User: The target is a cysteine proteinase inhibitor from Lamiales, possibly one domain of it.

Target sequence: MAATTPSGGINPIEGFENSLEIECLARFAVDEYNKKQNALVLEFKKVLDAKQQLVAGFMYYLTLEVFDRVEKKKKECETKVWVKPDNSKELQEFKFFGDA

Starting antibody Fv, each chain numbered sequentially: VH: QVQLQQSGAELVKPGASVKISCKASGYDFTQYLMNWVKQRPGKGLEWIGQIAPGIGYTNYNGKFKGKATLTADKSSSTAYMQFSSLTSEDSAVYFCARATQLLSRAFDYWGQGTTLTVSS VL: DIQMTQTTSSLSASLGDRVSISCRASQDIDMNLNWYQQKPDGTVKLLIHYATSLQSGVPSRFSGSGFGTDYSLTITNLEQEDIATYFCQQAKSATLTFGAGTKLEIK

Modelled complex:
Amino acid sequence: MAATTPSGGINPIEGFENSLEIECLARFAVDEYNKKQNALVLEFKKVLDAKQQLVAGFMYYLTLEVFDRVEKKKKECETKVWVKPDNSKELQEFKFFGDA
Amino acid sequence: QVQLQQSGAELVKPGASVKISCKASGYDFTQYLMNWVKQRPGKGLEWIGQIAPGIGYTNYNGKFKGKATLTADKSSSTAYMQFSSLTSEDSAVYFCARATQLLSRAFDYWGQGTTLTVSS
Amino acid sequence: DIQMTQTTSSLSASLGDRVSISCRASQDIDMNLNWYQQKPDGTVKLLIHYATSLQSGVPSRFSGSGFGTDYSLTITNLEQEDIATYFCQQAKSATLTFGAGTKLEIK
């Protein structure tokens, strides 16, 4: 999509650990993953890292700690969330460490 | 150290065009949305639009579509707002403001304002 | 467009007071609300973002609260430098809109 052409580079988000806004995005990503699975597979636990990139809107790159309720274990995942110019959100990518 | 320095006051006639500049320093210009806000005397604030400076992508308040044109020059770290077909309703103070990189898009740094007077 | 209403246009208070400024959205804005201070010389400063998050460098006597459509900015221990007009602004929709402002005066 032409709208995801970056304006600048990917940069760390300072203070992500205490940001309610970053937590909102992380929970969105987990909720969207669960919707695609038609089940409550993952529980959000915390944000491990956050980066952003200006596009048409914002592209967020989040590293999350989650609990997998099916496998009964803690996992780390990388997610990519696009906040569009109209402020709607779209999960672009969701992948688990160890699977890459 | 983030600063947004706007061009000086403008006195223009109805029907003319004007271009107001906003020079950014102290941060990477291409990493943040630049916004423009109108304030008429004794009135509130109206958001005009925003630009992603590195790619030129713009989003306008529908009220200002066709009236305002936002552009940016990466090499000089300067954002521009051009008005055409000016009327007395366009007389106001105009601010540029940088939005944060967070969901709320709050304007964390503002320029000093540029007064535009449209007078016969 | 989401309309933002600040019903109190002007507020008078004494040094040391606690004041609250209200802001109502025409629809649920889900904490996407920011507060700004405009000093008499025209300079504008961000105070609160995302309804409750204090901007870096802003004194802790400022706080934000609310949810849904109803939000408030609270200033405790009012100081002379707090003479200003306070604006709320929503960022829920693509078109950003501001409240009309509340002018705070110290008597």
């Amino acid at each position: 999509m032409a709208a995801t052409t970056p304006s600048g580079g990917i940069n760390p988000i300072e203070g992500f650990e205490n940001s309610l806004e970053i937590e909102c995005l992380a929970r969105f990503a987990v909720d969207e993953y669960n919707k695609k699975q038609n089940a409550l597979v993952l529980e959000f636990k915390k944000v491990l890292d956050a980066k952003q990139q200006l596009v048409a809107g914002f592209m967020y790159y989040l590293t999350l700690e989650v609990f997998d309720r099916v496998e009964k274990k803690k996992k780390e995942c990388e997610t990519k969330v696009w906040v569009k110019p109209d402020n709607s959100k779209e999960l672009q990518e969701f992948k688990f460490f160890g699977d890459a | 150290q983030v600063q947004l320095q706007q061009s000086g006051a403008e006195l223009v006639k109805p029907g003319a065009s004007v271009k107001i500049s906003c020079k950014a320093s102290g941060y990477d210009f291409t990493q943040y949305l630049m916004n423009w806000v109108k304030q008429r005397p004794g009135k509130g604030l109206e958001w005009i639009g925003q630009i992603a400076p590195g790619i030129g992508y713009t989003n306008y308040n529908g009220k200002f579509k066709g009236k305002a044109t936002l552009t940016a020059d990466k090499s000089s770290s300067t954002a521009y707002m051009q008005f055409s077909s000016l009327t007395s309703e366009d007389s106001a103070v105009y601010f540029c403001a940088r939005a944060t990189q967070l969901l709320s898009r709050a304007f964390d740094y503002w320029g000093q304002g540029t007064t535009l007077t449209v007078s016969s | 467009d989401i309309q933002m209403t600040q019903t109190t246009s002007s507020l008078s208070a004494s040094l040391g007071d606690r004041v609250s400024i209200s802001c109502r959205a025409s629809q649920d804005i889900d904490m996407n609300l920011n507060w700004y201070q405009q000093k008499p010389d025209g300079t504008v400063k961000l105070l609160i973002h995302y309804a409750t998050s204090l901007q870096s460098g802003v004194p802790s006597r400022f706080s934000g609260s609310g949810f849904g459509t109803d939000y408030s900015l609270t200033i405790t221990n009012l100081e002379q430098e707090d003479i200003a007009t306070y604006f709320c602004q929503q960022a829920k929709s693509a078109t950003l809109t501001f409240g009309a402002g509340t002018k705070l005066e110290i008597k």

Reply: Every structure and binding outcome here is computed, and none is measured.

User: Is heavy-chain Tyr57Phe with light-chain Tyr50Asn worth making for tighter binding?

Reply: No, it is predicted to bind far worse. Phe57 keeps tyrosine's contacts with target Ala56 and Pro85. Asn50 trades a ring lying against target Leu20 and Glu21 for a hydrogen bond to Glu21, and heavy-chain Leu102 loses its packing nearby. The missing ring is the likelier cause.

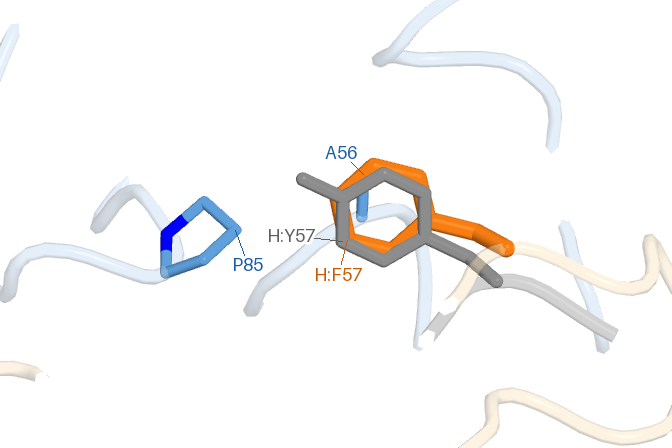
Heavy-chain Tyr57Phe beside Ala56 and Pro85, with the old side chain gray, the new orange and target residues blue. Each close-up shows one of several predicted models, with close polar atoms joined by dashes; some don't hold up in repeat predictions, and the text doesn't count them.

User: Evaluate heavy-chain Tyr32Arg with light-chain Tyr50Glu: better, worse or equivalent?

Reply: A far worse binder, by prediction. No reliable pose emerges, so contacts cannot explain it. Tyr32 only grazes target Leu54, while Glu50 would replace a packed ring with negative charge near target Glu21, plausibly causing repulsion.

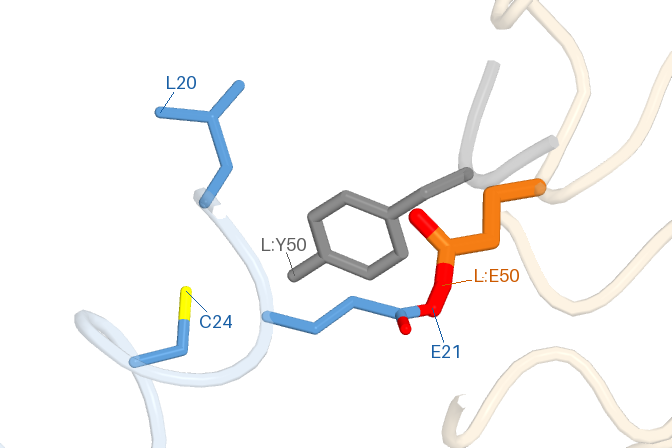
Light-chain Tyr50Glu with target Leu20, Glu21 and Cys24.

User: Where does heavy-chain Leu33Ile with light-chain Ser53Ala stand against the running best?

Reply: Far behind in predicted binding. Ile33 still meets target Leu54 and Phe58, though heavy-chain Gln101 replaces Arg105 against Phe58. Ala53 loses serine's faint contact with target Leu20. These small shifts leave the drop largely unexplained.

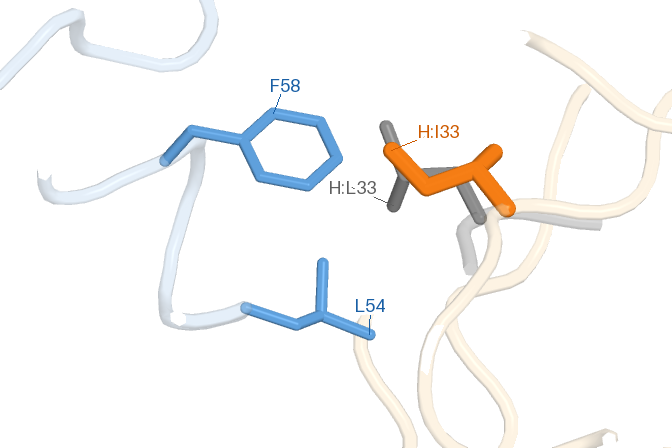
Heavy-chain Leu33Ile with target Leu54 and Phe58.

User: Does heavy-chain Ile55Asn/Gln101Leu with light-chain Ala94Ser strengthen the hold?

Reply: No, modelled binding gets much weaker. In CDR-H3, Leu101 loses glutamine's hydrogen bonds to target Gln52 and Tyr60, suggesting this site wants a polar tip. Asn55 bonds to the target's Thr5 backbone but leaves Val55. Ser94 touches target Asp86, as alanine does.

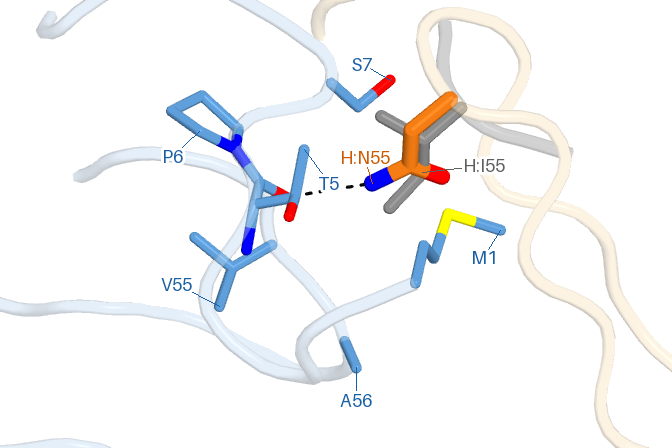
Heavy-chain Ile55Asn with target Met1, Thr5, Pro6, Ser7, Val55 and Ala56.

User: Is heavy-chain Leu103Tyr with light-chain Tyr50Asn neutral?

Reply: No, it is predicted to be strongly detrimental. Tyr103 gains target Leu25 and Tyr60 but leaves Cys24, and the backbone bonds from heavy-chain 103 and 104 to target Glu21 disappear. Asn50 again abandons target Leu20, so the tyrosine may not be at fault.

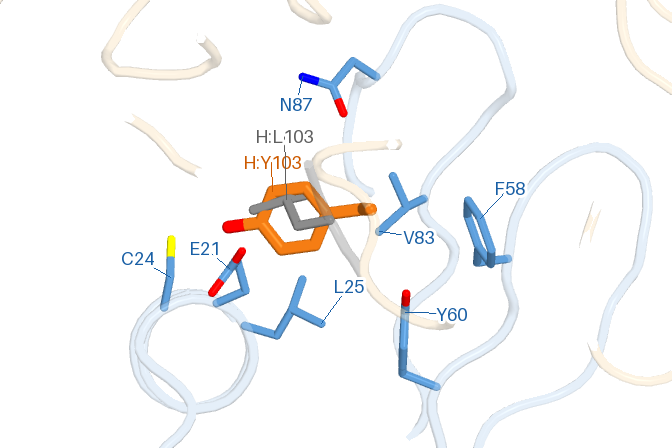
Heavy-chain Leu103Tyr with target Glu21, Leu25, Tyr60, Val83 and neighbors.

User: How would you classify heavy-chain Thr30Ala/Ser104Gly?

Reply: Detrimental to predicted affinity. Ser104 holds target Glu21 through both backbone and side chain; glycine keeps neither bond, and neighboring Leu103 loses its own. Position 30 also loses its backbone bond to target Ser7. Releasing Glu21 probably contributes.

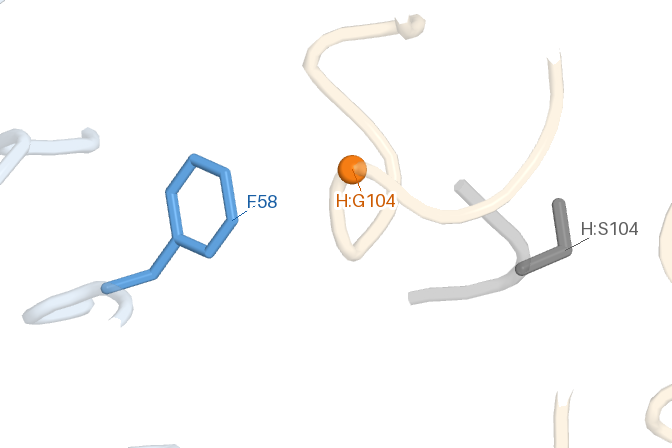
Heavy-chain Ser104Gly near target Phe58, with the old binder laid onto the new pose.

User: Is heavy-chain Tyr57His/Gln101Met worth synthesizing?

Reply: No, it is expected to bind worse, and in a different pose. His57 leaves target Ala56 and Pro85 to bond with Glu23. Met101 gives up target Gln52 and Tyr60 for Cys24 and Asn87. With the antibody repositioned, neither change can be judged alone.

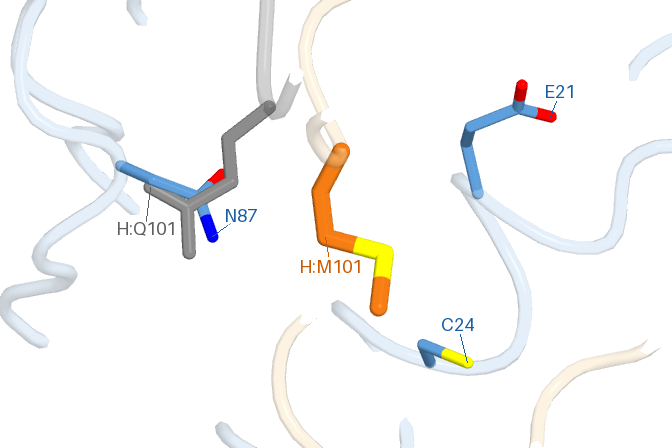
Heavy-chain Gln101Met with target Glu21, Cys24 and Asn87, the old binder laid onto the new pose.

User: Is heavy-chain Gly54Glu/Ile55Asn better, worse or equivalent?

Reply: Far worse, as modelled. Glu54 rests against target Ser7 and Gly8 but loses glycine's backbone bond to Ser7. Asn55 sheds target Thr5 and Val55, and heavy-chain Tyr57 slips off target Ala56. This CDR-H2 turn may need glycine's flexibility, isoleucine's hydrophobic surface, or both.

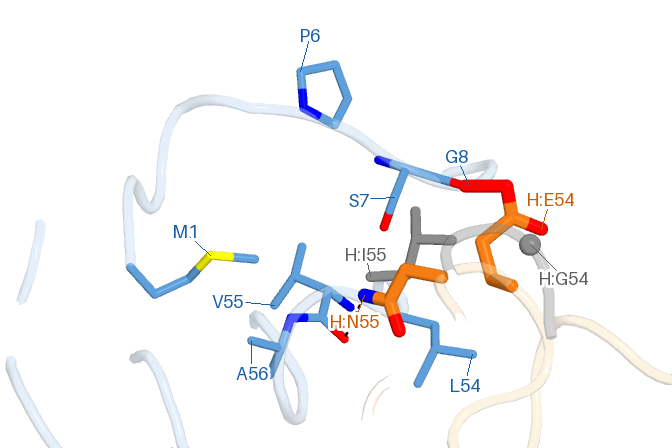
Heavy-chain Gly54Glu/Ile55Asn with target Ser7, Gly8, Val55, Ala56 and neighbors.

User: Where does heavy-chain Leu33Gly/Tyr57Ile rank?

Reply: Far behind the running best in predicted binding, with no trustworthy pose. Glycine removes the side chain covering target Leu54 and Phe58, and isoleucine removes the ring against Ala56 and Pro85. Stripping both hydrophobic contacts plausibly leaves too little support.

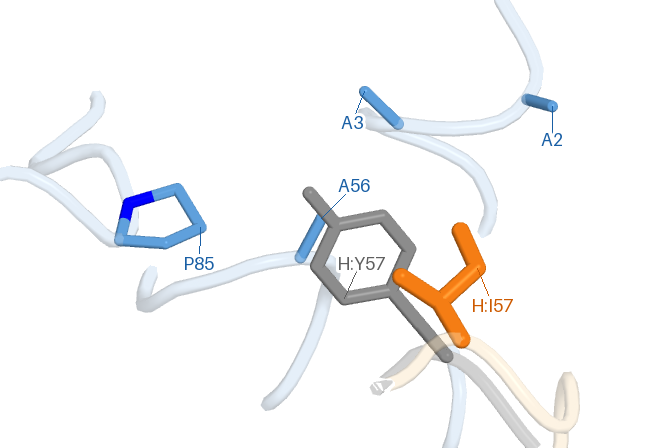
Heavy-chain Tyr57Ile with target Ala2, Ala3, Ala56 and Pro85.

User: Does heavy-chain Leu33Phe/Leu103Pro with light-chain Tyr50Phe tighten binding?

Reply: Yes, predicted binding strengthens, and all three carry forward. Phe33 keeps target Leu54 and Phe58 and adds Gly57. Pro103 exchanges target Cys24 and Lys89 for Leu25 and Tyr60, losing a backbone bond to Glu21. Phe50 retains target Leu20 and Glu21. Better hydrophobic fit may outweigh the lost hydrogen bonds, which include light-chain His49's to Glu21.

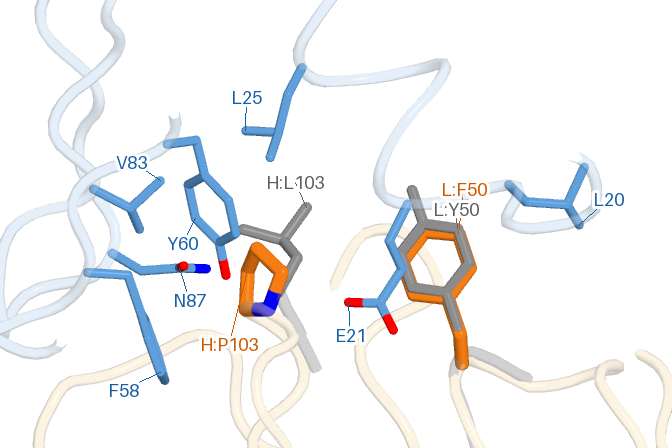
Heavy-chain Leu103Pro and light-chain Tyr50Phe with target Leu20, Glu21, Leu25, Tyr60 and neighbors.

User: Is heavy-chain Ala52Gly/Pro53Ala with light-chain Ala91Asp a neutral change?

Reply: No, it is computed to be very harmful. Gly52 scarcely reaches target Leu54, Ala53 loses proline's light contacts, and nearby residues release target Thr5, Ser7 and Gly8. Asp91 makes a backbone bond to target Asn87, but a floppier CDR-H2 may cost more.

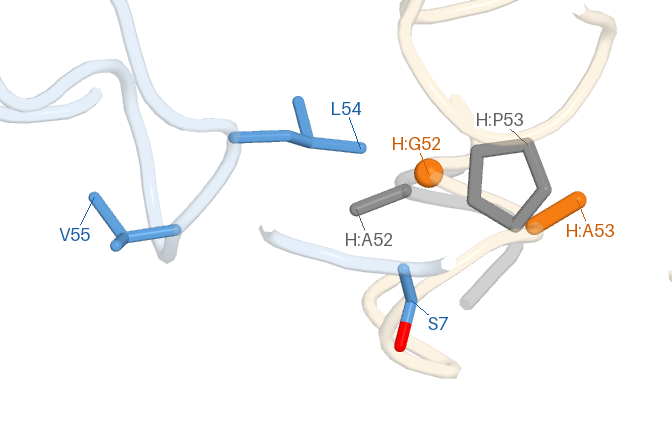
Heavy-chain Ala52Gly/Pro53Ala with target Ser7, Leu54 and Val55.

User: Classify heavy-chain Gln31Tyr with light-chain Asn32Leu.

Reply: Enhancing, by prediction, and both join the running best. Tyr31 gives up target Gly8 and Gly9 and a hydrogen bond to Asn11, but rests on Asn11 and bonds to Gln52 through its backbone. Leu32 packs against target Asn87, which asparagine only brushes. Heavy-chain Gln101 trades its Gln52 bond for target Pro12 and Ile13. Closer packing at either site could explain the gain.

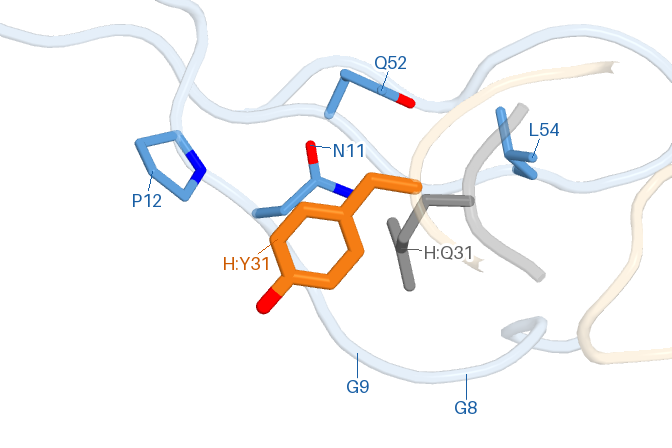
Heavy-chain Gln31Tyr with target Gly8, Gly9, Asn11, Gln52 and neighbors.

User: Is heavy-chain Pro103Tyr with light-chain Ala94Val worth making?

Reply: Probably not; predicted binding looks about unchanged. Tyr103 keeps proline's packing partners and adds target Phe58 and Lys89, while Val94 shifts from target Pro85 to Asp86. Backbone bonds to target Glu21 and Tyr60 appear as others vanish. Tyrosine seems tolerated here, pointing to light-chain Asn50 in the earlier pairing.

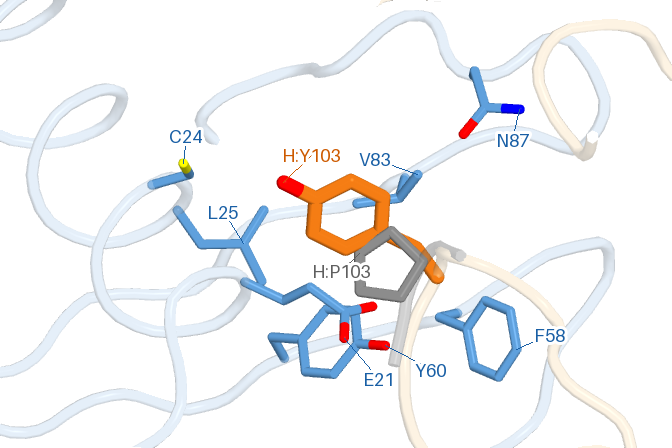
Heavy-chain Pro103Tyr with target Glu21, Leu25, Phe58, Tyr60 and neighbors.

User: Evaluate heavy-chain Leu102Lys with light-chain Leu32Thr.

Reply: A worse binder, as modelled. Lys102 stays against target Glu21 without forming a salt bridge and loses Ile22. Thr32 hardly reaches target Asn87, and two backbone bonds to that residue go. Both sites may prefer leucine's nonpolar bulk.

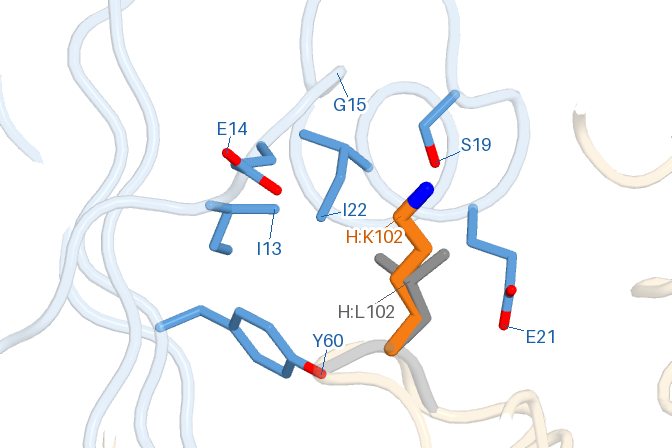
Heavy-chain Leu102Lys with target Glu21, Ile22 and neighbors.

User: Where does light-chain Phe50Tyr/Ser93Asp stand?

Reply: About level with the running best in predicted binding, so it is not kept. Either ring covers target Leu20 and Glu21, suggesting the hydroxyl matters little. Asp93, like serine, only skims target Pro85 and Asp86. Heavy-chain Gln101 releases target Pro12 and Ile13 without evident cost.

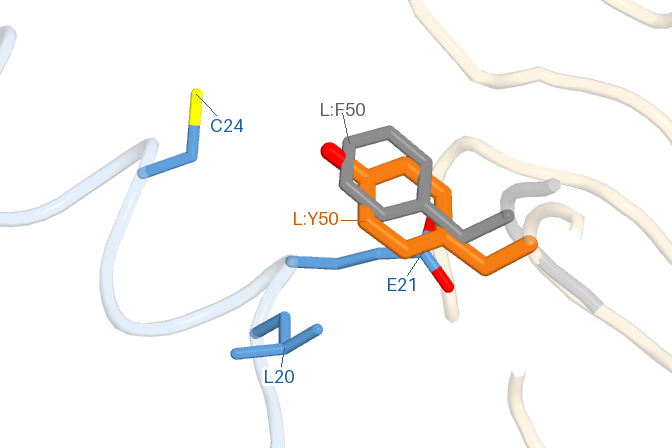
Light-chain Phe50Tyr with target Leu20, Glu21 and Cys24.

User: Does heavy-chain Tyr32His/Gln101Lys strengthen the hold?

Reply: Yes, computed binding improves, and both changes are kept. Lys101 preserves glutamine's contacts with target Asn11, Pro12, Ile13, Gln52 and Tyr60, and adds a salt bridge to Glu14. His32, like tyrosine, just grazes target Leu54. The charge pair is the likelier cause, though it is not tested alone.

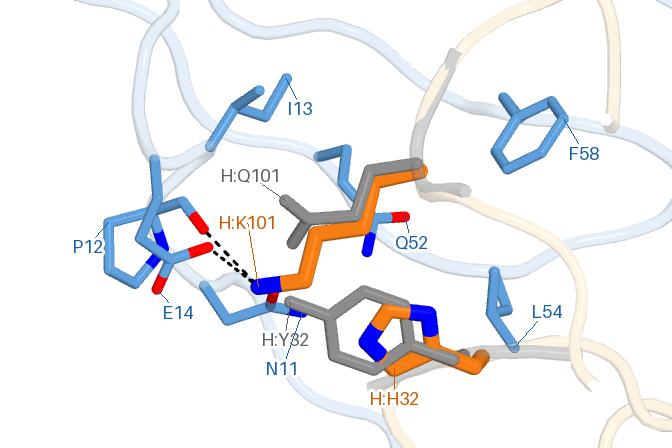
Heavy-chain Tyr32His/Gln101Lys with target Asn11, Glu14, Gln52, Leu54 and neighbors.

User: Is heavy-chain Asn59Leu with light-chain Lys92Ser neutral?

Reply: Yes, roughly neutral by prediction, so the running best stays. Before and after, position 59 lies at the fringe of target Pro85, and position 92 at that of Asp86 and Asn87. Hydrogen bonds to target Pro85 and Asn87 are lost elsewhere, apparently harmlessly.

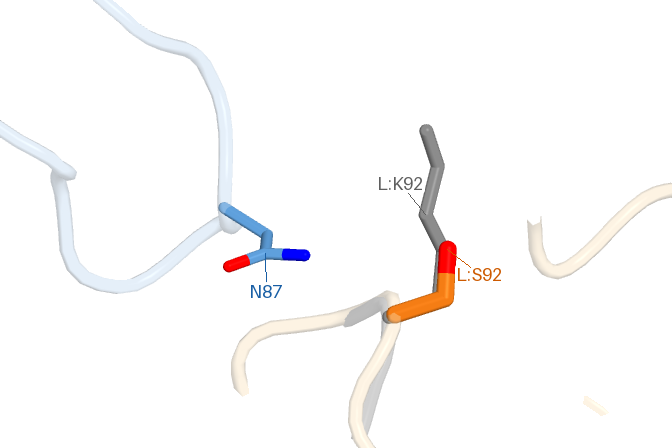
Light-chain Lys92Ser with target Asn87.

User: Which design is best overall, and what does this target want?

Reply: The best carries heavy-chain Gln31Tyr/Tyr32His/Leu33Phe/Gln101Lys/Leu103Pro and light-chain Asn32Leu/Tyr50Phe. It is predicted to bind far better than the start, with a confidently modelled interface.

Its sequence: VH: QVQLQQSGAELVKPGASVKISCKASGYDFTYHFMNWVKQRPGKGLEWIGQIAPGIGYTNYNGKFKGKATLTADKSSSTAYMQFSSLTSEDSAVYFCARATKLPSRAFDYWGQGTTLTVSS VL: DIQMTQTTSSLSASLGDRVSISCRASQDIDMLLNWYQQKPDGTVKLLIHFATSLQSGVPSRFSGSGFGTDYSLTITNLEQEDIATYFCQQAKSATLTFGAGTKLEIK

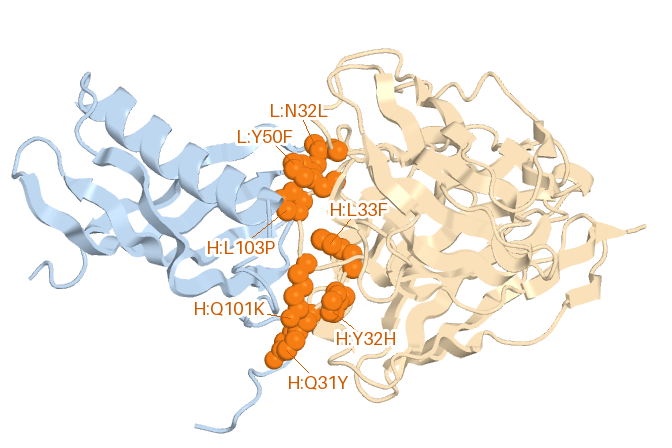
The final complex, target pale blue and binder pale orange, with side chains that differ from the start as orange spheres.

Since the changes come in groups, individual preferences are inferences. The predictions favor a CDR-H3 with a long, positive side chain at heavy-chain 101 for target Glu14, leucine at 102 against Ile22, proline or tyrosine at 103 over Leu25 and Tyr60, and serine at 104 bonding to Glu21.

Around that loop, they favor phenylalanine at heavy-chain 33 on target Leu54 and Phe58, tyrosine at heavy-chain 31 on Asn11, an aromatic ring at light-chain 50 on Leu20 and Glu21, and leucine at light-chain 32 on Asn87. CDR-H2 fares best keeping Ala52, Pro53, Gly54, Ile55 and Tyr57.

They disfavor asparagine or glutamate at light-chain 50, nonpolar residues at heavy-chain 101, and glycine in place of contacting side chains. Changes at the fringe, at heavy-chain 59 and light-chain 92 and 93, appear to offer little.